Client: A lone tyrosine stands among the alanines, valines and methionines of this site. What protein is it in?

Consultant: An actinomycete transcriptional regulator of the TetR family, possibly just one domain of it.

Client: Here is the target sequence: MEAILDAATTCLARDPDASINDIAKAAGVGRVTLYGHFESRAVLVAAVVARAMAEAEASLRGVDLTGDPAAALVRLIDASWQTTLRYGALVVAAEKSMPVADMAAAHDEPRERVRGLLEHGRAEGRFRTDLPVSWLVTTLHTVTHAAATSVYDGELAPDEAARAIAATMLGLLTPPGEVVPDVDILRGVG

And the starting design, a two-helix minibinder: SREGTKRLFENFMSVLTSRFLSRLARRRREGASDDELRRYVEDFMELERIFREALRRYLEENQ

Predicted complex (target, then binder):
């Protein structure tokens, strides 16, 4: 079971059109064995999606929000973007039994963890305090959605999106008159 | 958490539904018959049922 789901996850991330036969071969099992666990490709993809959502939730919840609030925000944005990329591949895989239409990812990240991080950064003087925290949370959601749309439209490279989101948010969050932190330095890449 | 997983899954289903509705509207504009559109809706409802059942089973098995 778990080996089949691992193989399916890998196959569908690389090729949303991956067939039952492709997945069975990658998992090292026969086609009959695969159908013993999953009645159809749709059932298999649905199981992959269910597990992927649980793993994404755990990954986002596990982001270390301690230390420098600006560095913590960059880590949260990076993890959120990785989740967004996996999500898109799985949406396409799910749609392979139905006709496809273009839509951006529609839903928010866990707002309460974001709110807590922003409030902590404001208390430490790292983030501006002259705008409502709820507006700052909304802005992060909006910027993330815009980045996803821009990637789908070909106007933003997928491997630059997390940096663009982070740089935009740091520019917004840095108190007026202070130097905006460099995303690469906060990542430790710099 | 179980509740966070349900939230992300519902977000996924919302995106899938929105894309489906867009395609449904396009098929109507392109001249699909009422019978064709009804069957298309029924196929999507079955897909949605399959996906929701998969989440239910996952959460039961992974308490």
């Amino acid at each position: 079971m778990e080996a089949i789901l691992d193989a399916a996850t890998t196959c569908l991330a690389r090729d949303p059109d991956a067939s039952i036969n492709d997945i069975a071969k990658a998992a090292g099992v026969g086609r009959v064995t695969l159908y013993g666990h999953f009645e159809s490709r749709a059932v298999l993809v649905a199981a992959v999606v269910a597990r992927a959502m649980a793993e994404a939730e755990a990954s986002l919840r596990g982001v270390d929000l301690t230390g420098d609030p600006a560095a913590a925000l960059v880590r949260l944005i990076d993890a959120s973007w990785q989740t967004t990329l996996r999500y898109g591949a799985l949406v396409v895989a799910a749609e392979k039994s139905m006709p496809v239409a273009d839509m951006a990812a529609a839903h928010d990240e866990p707002r309460e963890r974001v709110r807590g991080l922003l409030e902590h950064g404001r208390a430490e003087g790292r983030f501006r305090t002259d705008l409502p925290v709820s507006w700052l949370v909304t802005t992060l959601h909006t910027v993330t959605h815009a980045a996803a749309t821009s990637v789908y439209d070909g106007e933003l490279a997928p491997d630059e999106a997390a940096r663009a989101i982070a740089a935009t948010m740091l520019g917004l969050l840095t108190p007026p008159g202070e130097v905006v932190p460099d995303v690469d330095i906060l990542r430790g890449v710099g | 958490s179980r509740e966070g997983t349900k939230r992300l899954f519902e977000n996924f289903m919302s995106v899938l539904t929105s894309r489906f509705l867009s395609r449904l509207a396009r098929r109507r504009r392109e001249g699909a018959s009422d019978d064709e559109l009804r069957r298309y809706v029924e196929d999507f409802m079955e897909l949605e049922r399959i996906f929701r059942e998969a989440l239910r089973r996952y959460l039961e098995e992974n308490q």

Consultant: That tyrosine is the target's Y87. Every structure and outcome we discuss is a computed prediction, with no laboratory measurement behind it. Each design is compared with the reference, the best one so far.

Client: What does L16T+F51A do to the binder?

Consultant: L16, in the first helix, rests on target A94 and E95; F51, in the second, covers target V45, A46, V49 and A94. The design scores far below the start and has no reliable pose. Shrinking both probably leaves too little hydrophobic packing, though their effects can't be separated.

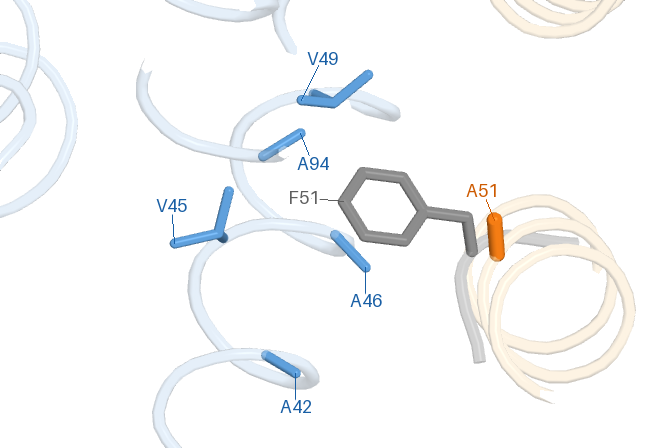
F51A overlaid on the reference pose near target A46, V49 and A94, with the old side chain gray, the new one orange and target residues blue. The close-ups each come from a single predicted structure, whose polar contacts are dashed; the description keeps to bonds found in a majority of the models.

Client: And L16S alone, at that same contact with target A94 and E95?

Consultant: Predicted binding is much weaker, and the placement becomes uncertain. A small polar serine presumably can't replace leucine's nonpolar surface.

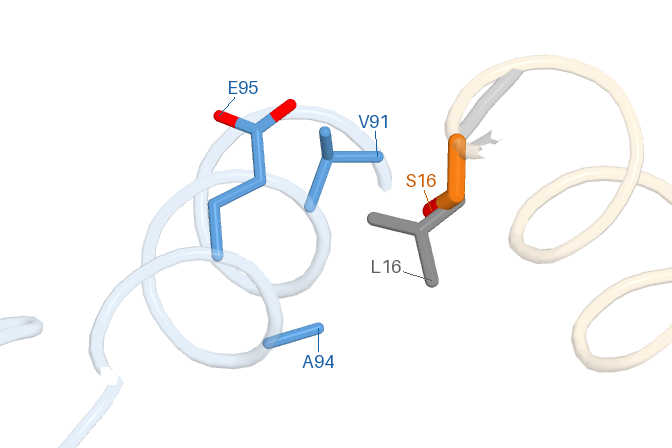
L16S overlaid on the reference pose beside target V91, A94 and E95.

Client: What about D43Y+A54L, in the second helix?

Consultant: D43 lies against target M98, and A54 against target A46. The pair scores far lower, with no dependable binding mode. Either larger side chain might crowd the interface.

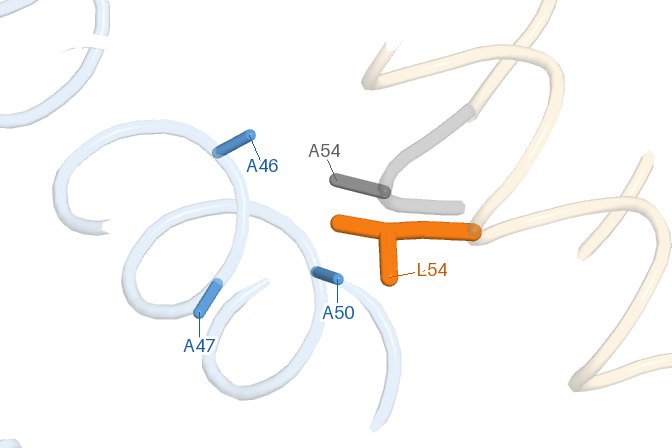
A54L near target A46, A47 and A50.

Client: How does F12E fare?

Consultant: F12 sits amid target V49, M53, Y87, L90, V91 and A94, and makes a backbone hydrogen bond with Y87. The design is predicted to bind far more weakly, with no clear pose. Burying a charge where an aromatic ring fits is probably costly.

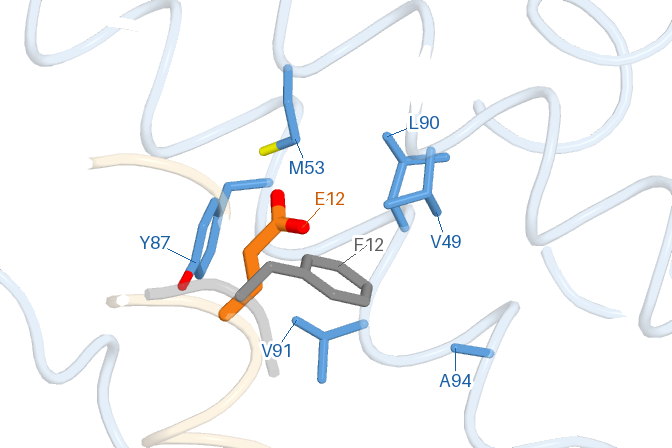
F12E overlaid on the reference pose among target V49, M53, Y87, L90 and V91.

Client: And F9I+S14Q?

Consultant: F9 leans on target V49, A50 and M53, while S14 has no lasting partner. This scores far below the reference and finds no convincing position. I suspect the branched isoleucine covers that patch poorly, but neither change is isolated.

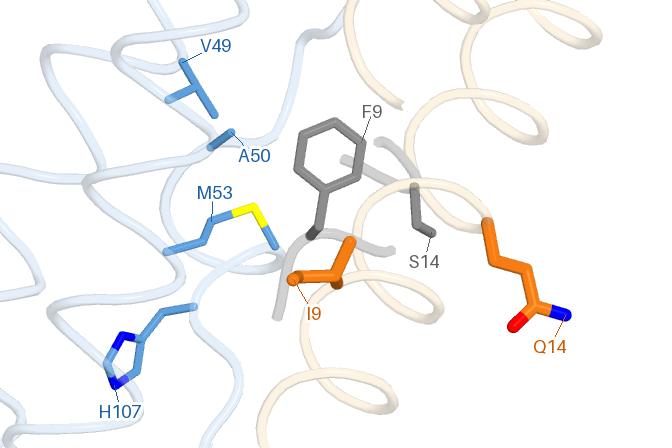
F9I+S14Q with target V49, A50, M53 and H107.

Client: What happens with N11G?

Consultant: N11 makes a backbone hydrogen bond with target Y87 and touches target H107. The design scores about level, so the reference stays. Glycine keeps neither contact, and binder V15 loses Y87, suggesting these interactions contribute little.

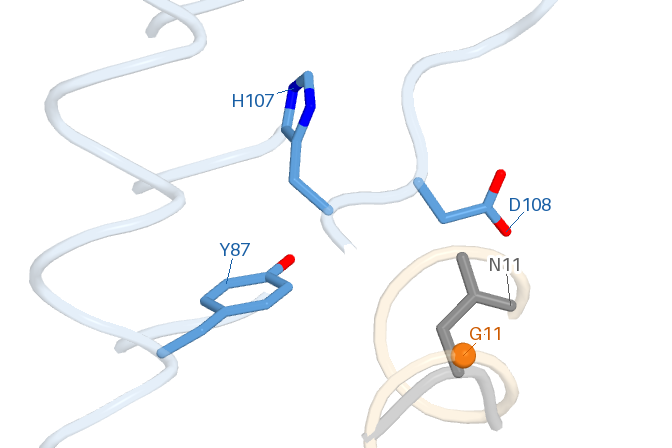
N11G near target Y87, H107 and D108.

Client: How about F9L+F12G?

Consultant: These neighboring rings share target V49 and M53, and F12 also reaches Y87, L90, V91 and A94. Binding is predicted to be much weaker, without a trustworthy pose. Glycine probably empties the hydrophobic pocket and loosens the helix; F9L may add to the damage.

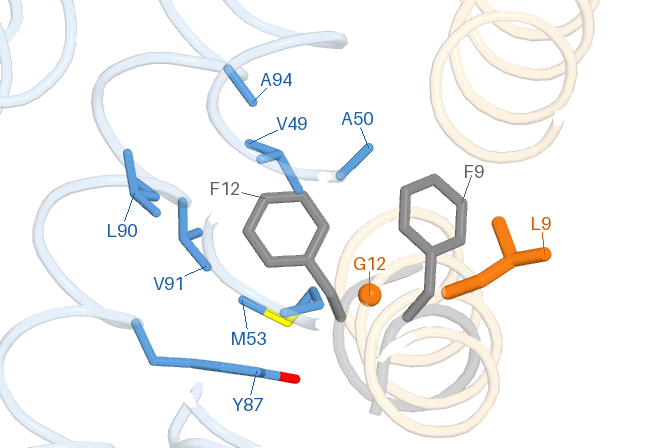
F9L+F12G overlaid on the reference pose near target V49, M53 and Y87.

Client: What of R27M+D43S?

Consultant: R27, in the first helix, grazes target P99, and D43 meets target M98. This design scores above the start and becomes the reference, with both changes kept. M27 has no stable partner, S43 only brushes M98, and binder F20 loses M98, so contacts don't explain the gain. Removing charges beside a nonpolar loop might help.

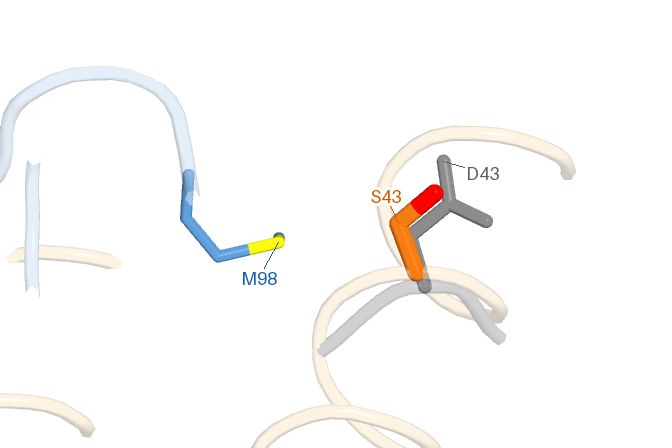
D43S beside target M98.

Client: From there, R23Y?

Consultant: In the new reference, R23 makes no consistent target contact. The design is predicted to bind far more weakly. Tyrosine finds no partner either, but the binder shifts: its F12 loses target A94, and its F44 and L47 lose target M98. Position 23 seems to influence how the whole binder sits.

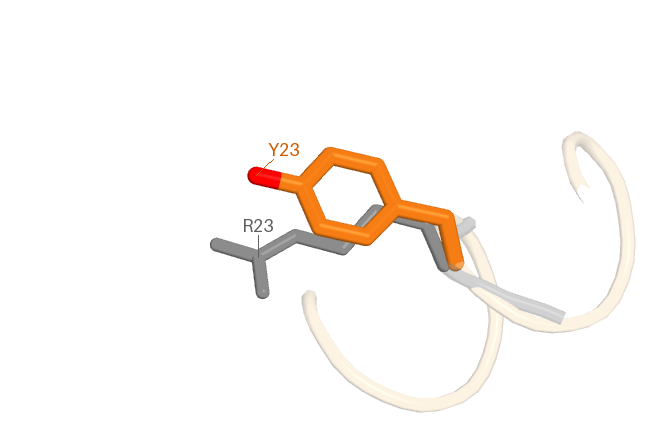
R23Y with the old binder overlaid on the new pose and no target residue close enough to draw.

Client: And L8P+L16F?

Consultant: L8 nestles against target M53, A56 and E57, and L16 against target A94. The result scores far below the reference, its placement unresolved. Proline may disrupt the first helix, or phenylalanine may fit badly at 16.

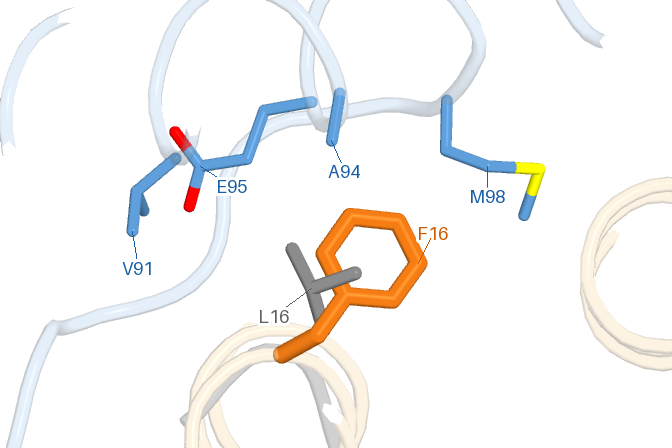
L16F overlaid on the reference pose near target V91, A94, E95 and M98.

Client: What does F44L do?

Consultant: F44, in the second helix, presses on target M98. Predicted binding weakens. Leucine still touches M98, and binder F20 picks up target E95 and M98, so the contacts offer no clear cause. Perhaps a ring suits the methionine better.

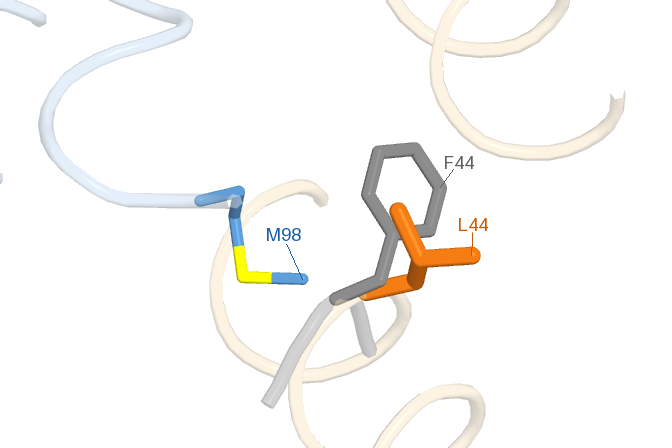
F44L beside target M98.

Client: How does G4A+Y40I turn out?

Consultant: G4, early in the first helix, skims target E57; Y40, in the second, rests on target M98. The pair scores far lower. A4 now contacts E57, but binder S1 loses a hydrogen bond to it. I40 makes no lasting contact, although binder F20 regains M98. Either loss could be responsible.

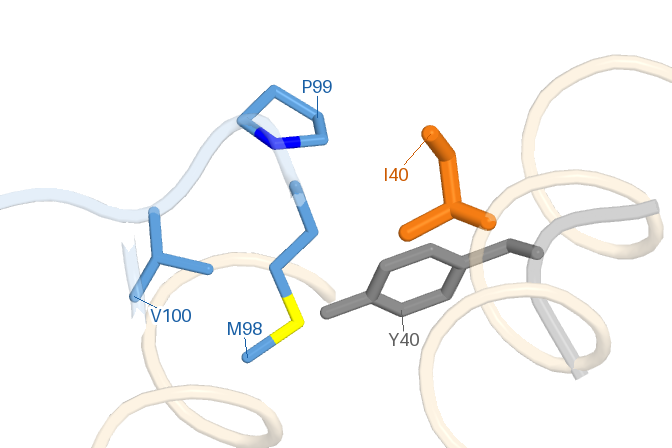
Y40I near target M98, P99 and V100.

Client: And R23L?

Consultant: R23 still has no regular target partner. With leucine, the design is predicted to bind much more weakly and has no settled pose. Since tyrosine also fares badly, a positive charge may matter near this acidic part of the target.

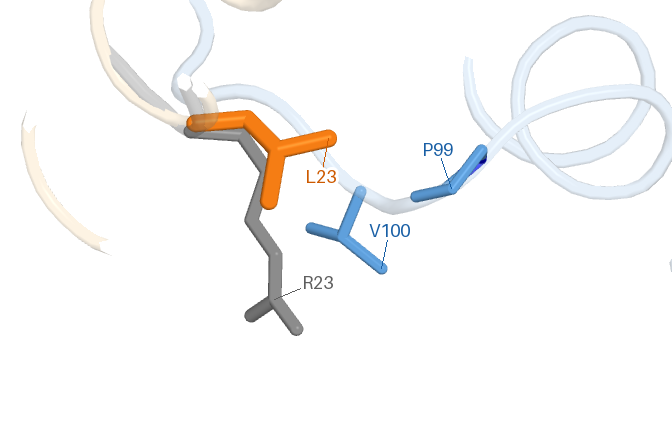
R23L overlaid on the reference pose near target P99 and V100.

Client: What about F51L?

Consultant: F51 is the ring that starts out over target V45, A46, V49 and A94. The design is predicted to bind more tightly and becomes the reference. L51 keeps A46 and V49. Binder L8 gains target L60, S14 gains T149 and L47 gains A94, while binder F9 loses A50 and F12 loses A94. A smaller but still hydrophobic side chain may let the helices settle more comfortably.

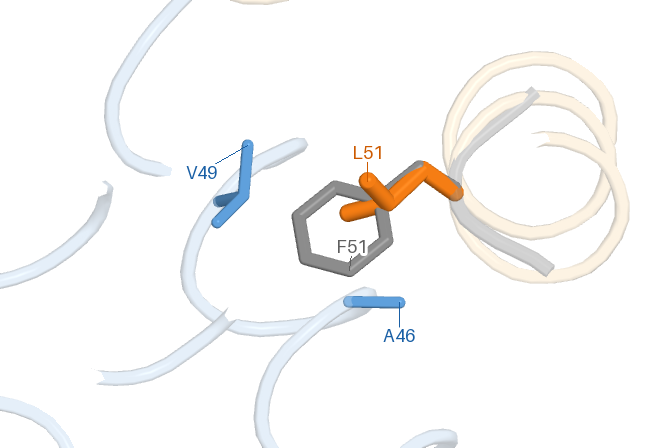
F51L near target A46 and V49, with the old binder overlaid on the new pose.

Client: Then L16R+Y40M?

Consultant: L16 now contacts target V91, A94 and E95, and Y40 spans target M98, V100 and A104. This scores far below the reference, with no credible pose. Arginine may be too long and polar for leucine's place, despite the nearby glutamate, but losing the tyrosine could also matter.

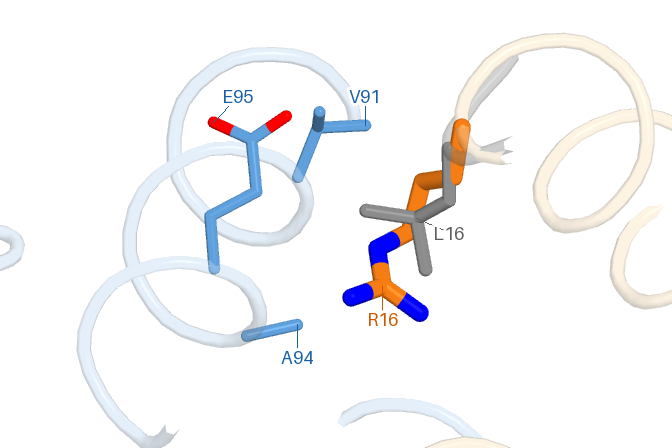
L16R overlaid on the reference pose beside target V91, A94 and E95.

Client: And R23K+L55H?

Consultant: In this reference, R23 forms salt bridges with target E95 and D108, and L55, in the second helix, just reaches target A50. Predicted binding tightens, so both changes enter the reference. K23 keeps the D108 bridge and lies against target A104; H55 still only grazes A50. Binder M27 trades target A104 for M103, while binder S14 loses T149 and R26 loses H107. Lysine preserves the charge that tyrosine and leucine lack, which may be why it is tolerated, but neither change can be credited alone.

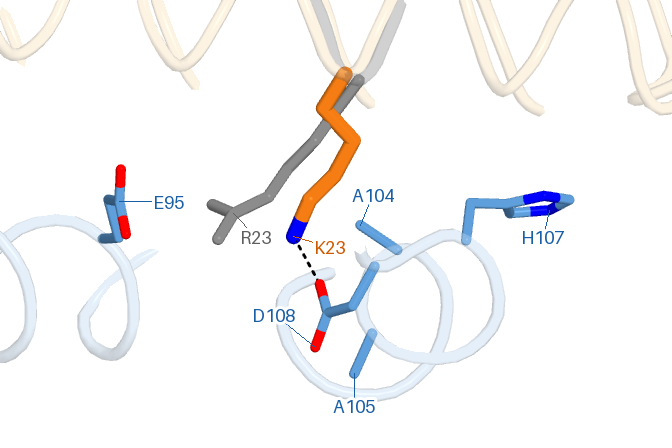
R23K near target E95, A104, H107 and D108.

Client: How about E36D?

Consultant: E36, in the second helix, touches target M103. The design scores below the reference. Aspartate retains M103, and binder S18, K23 and R26 even gain contacts with target H145, E95 and H107, respectively. The contacts don't account for the drop; aspartate's lower helix propensity might.

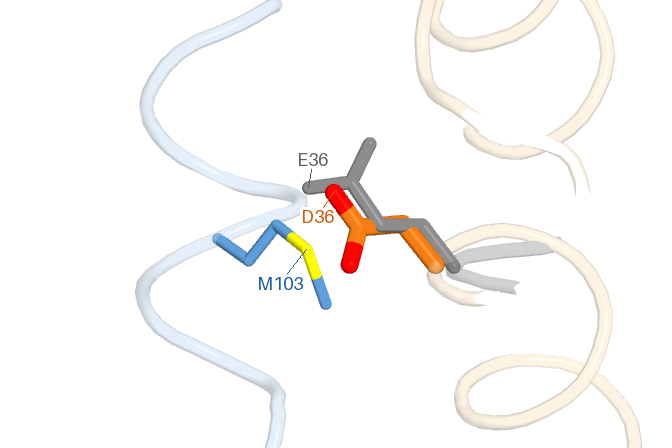
E36D beside target M103.

Client: And F12E+E36H?

Consultant: F12 occupies the pocket of target V49, M53, Y87, L90 and V91, and E36 meets target M103. The design is predicted to bind far more weakly, with no firm placement. F12E does the same alone, so it probably suffices here.

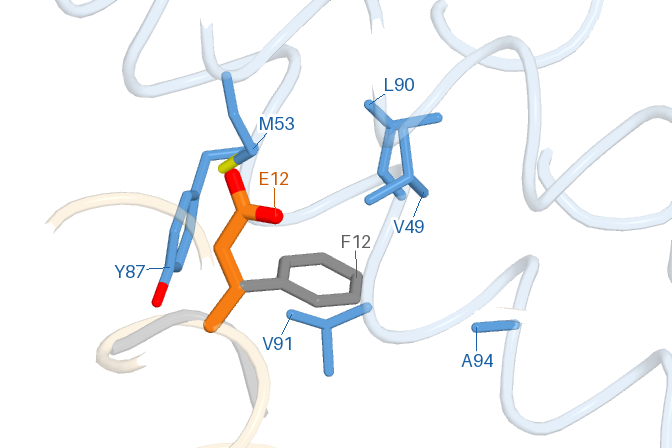
F12E overlaid on the reference pose among target V49, M53, Y87, L90 and V91.

Client: Which design is best overall?

Consultant: The one carrying R23K+R27M+D43S+F51L+L55H, which scores far above the start and has a confidently predicted interface. Its sequence is: SREGTKRLFENFMSVLTSRFLSKLARMRREGASDDELRRYVESFMELERILREAHRRYLEENQ

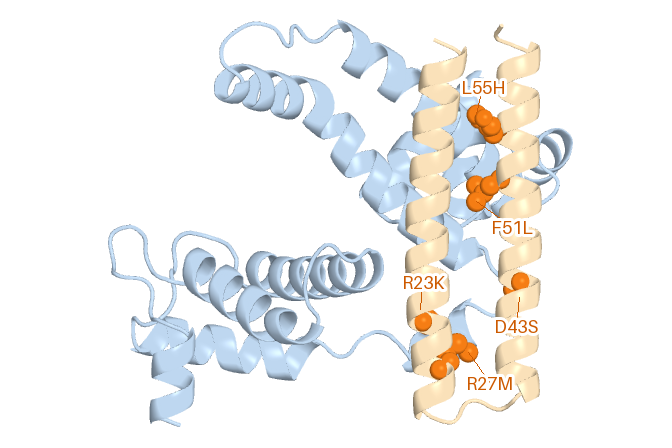
The final complex, with the target pale blue, the binder pale orange and side chains that differ from the start as orange spheres.

Client: So what does this target want from a binder?

Consultant: The predictions favor a hydrophobic core: phenylalanine at binder position 12 against target V49, M53 and Y87, leucine at 16 on target A94, and leucine over phenylalanine at 51 on target A46 and V49. Around target M98 they prefer phenylalanine to leucine at 44. Binder L8, F9 and Y40 also look worth keeping, though they change only in pairs.

At the edge, they favor a positive side chain at binder position 23, near target D108 and E95, and glutamate over aspartate at 36, while N11 appears dispensable. They argue against a charge at 12, a small polar residue at 16, tyrosine or leucine at 23 and, less certainly, added bulk at 43 and 54 together.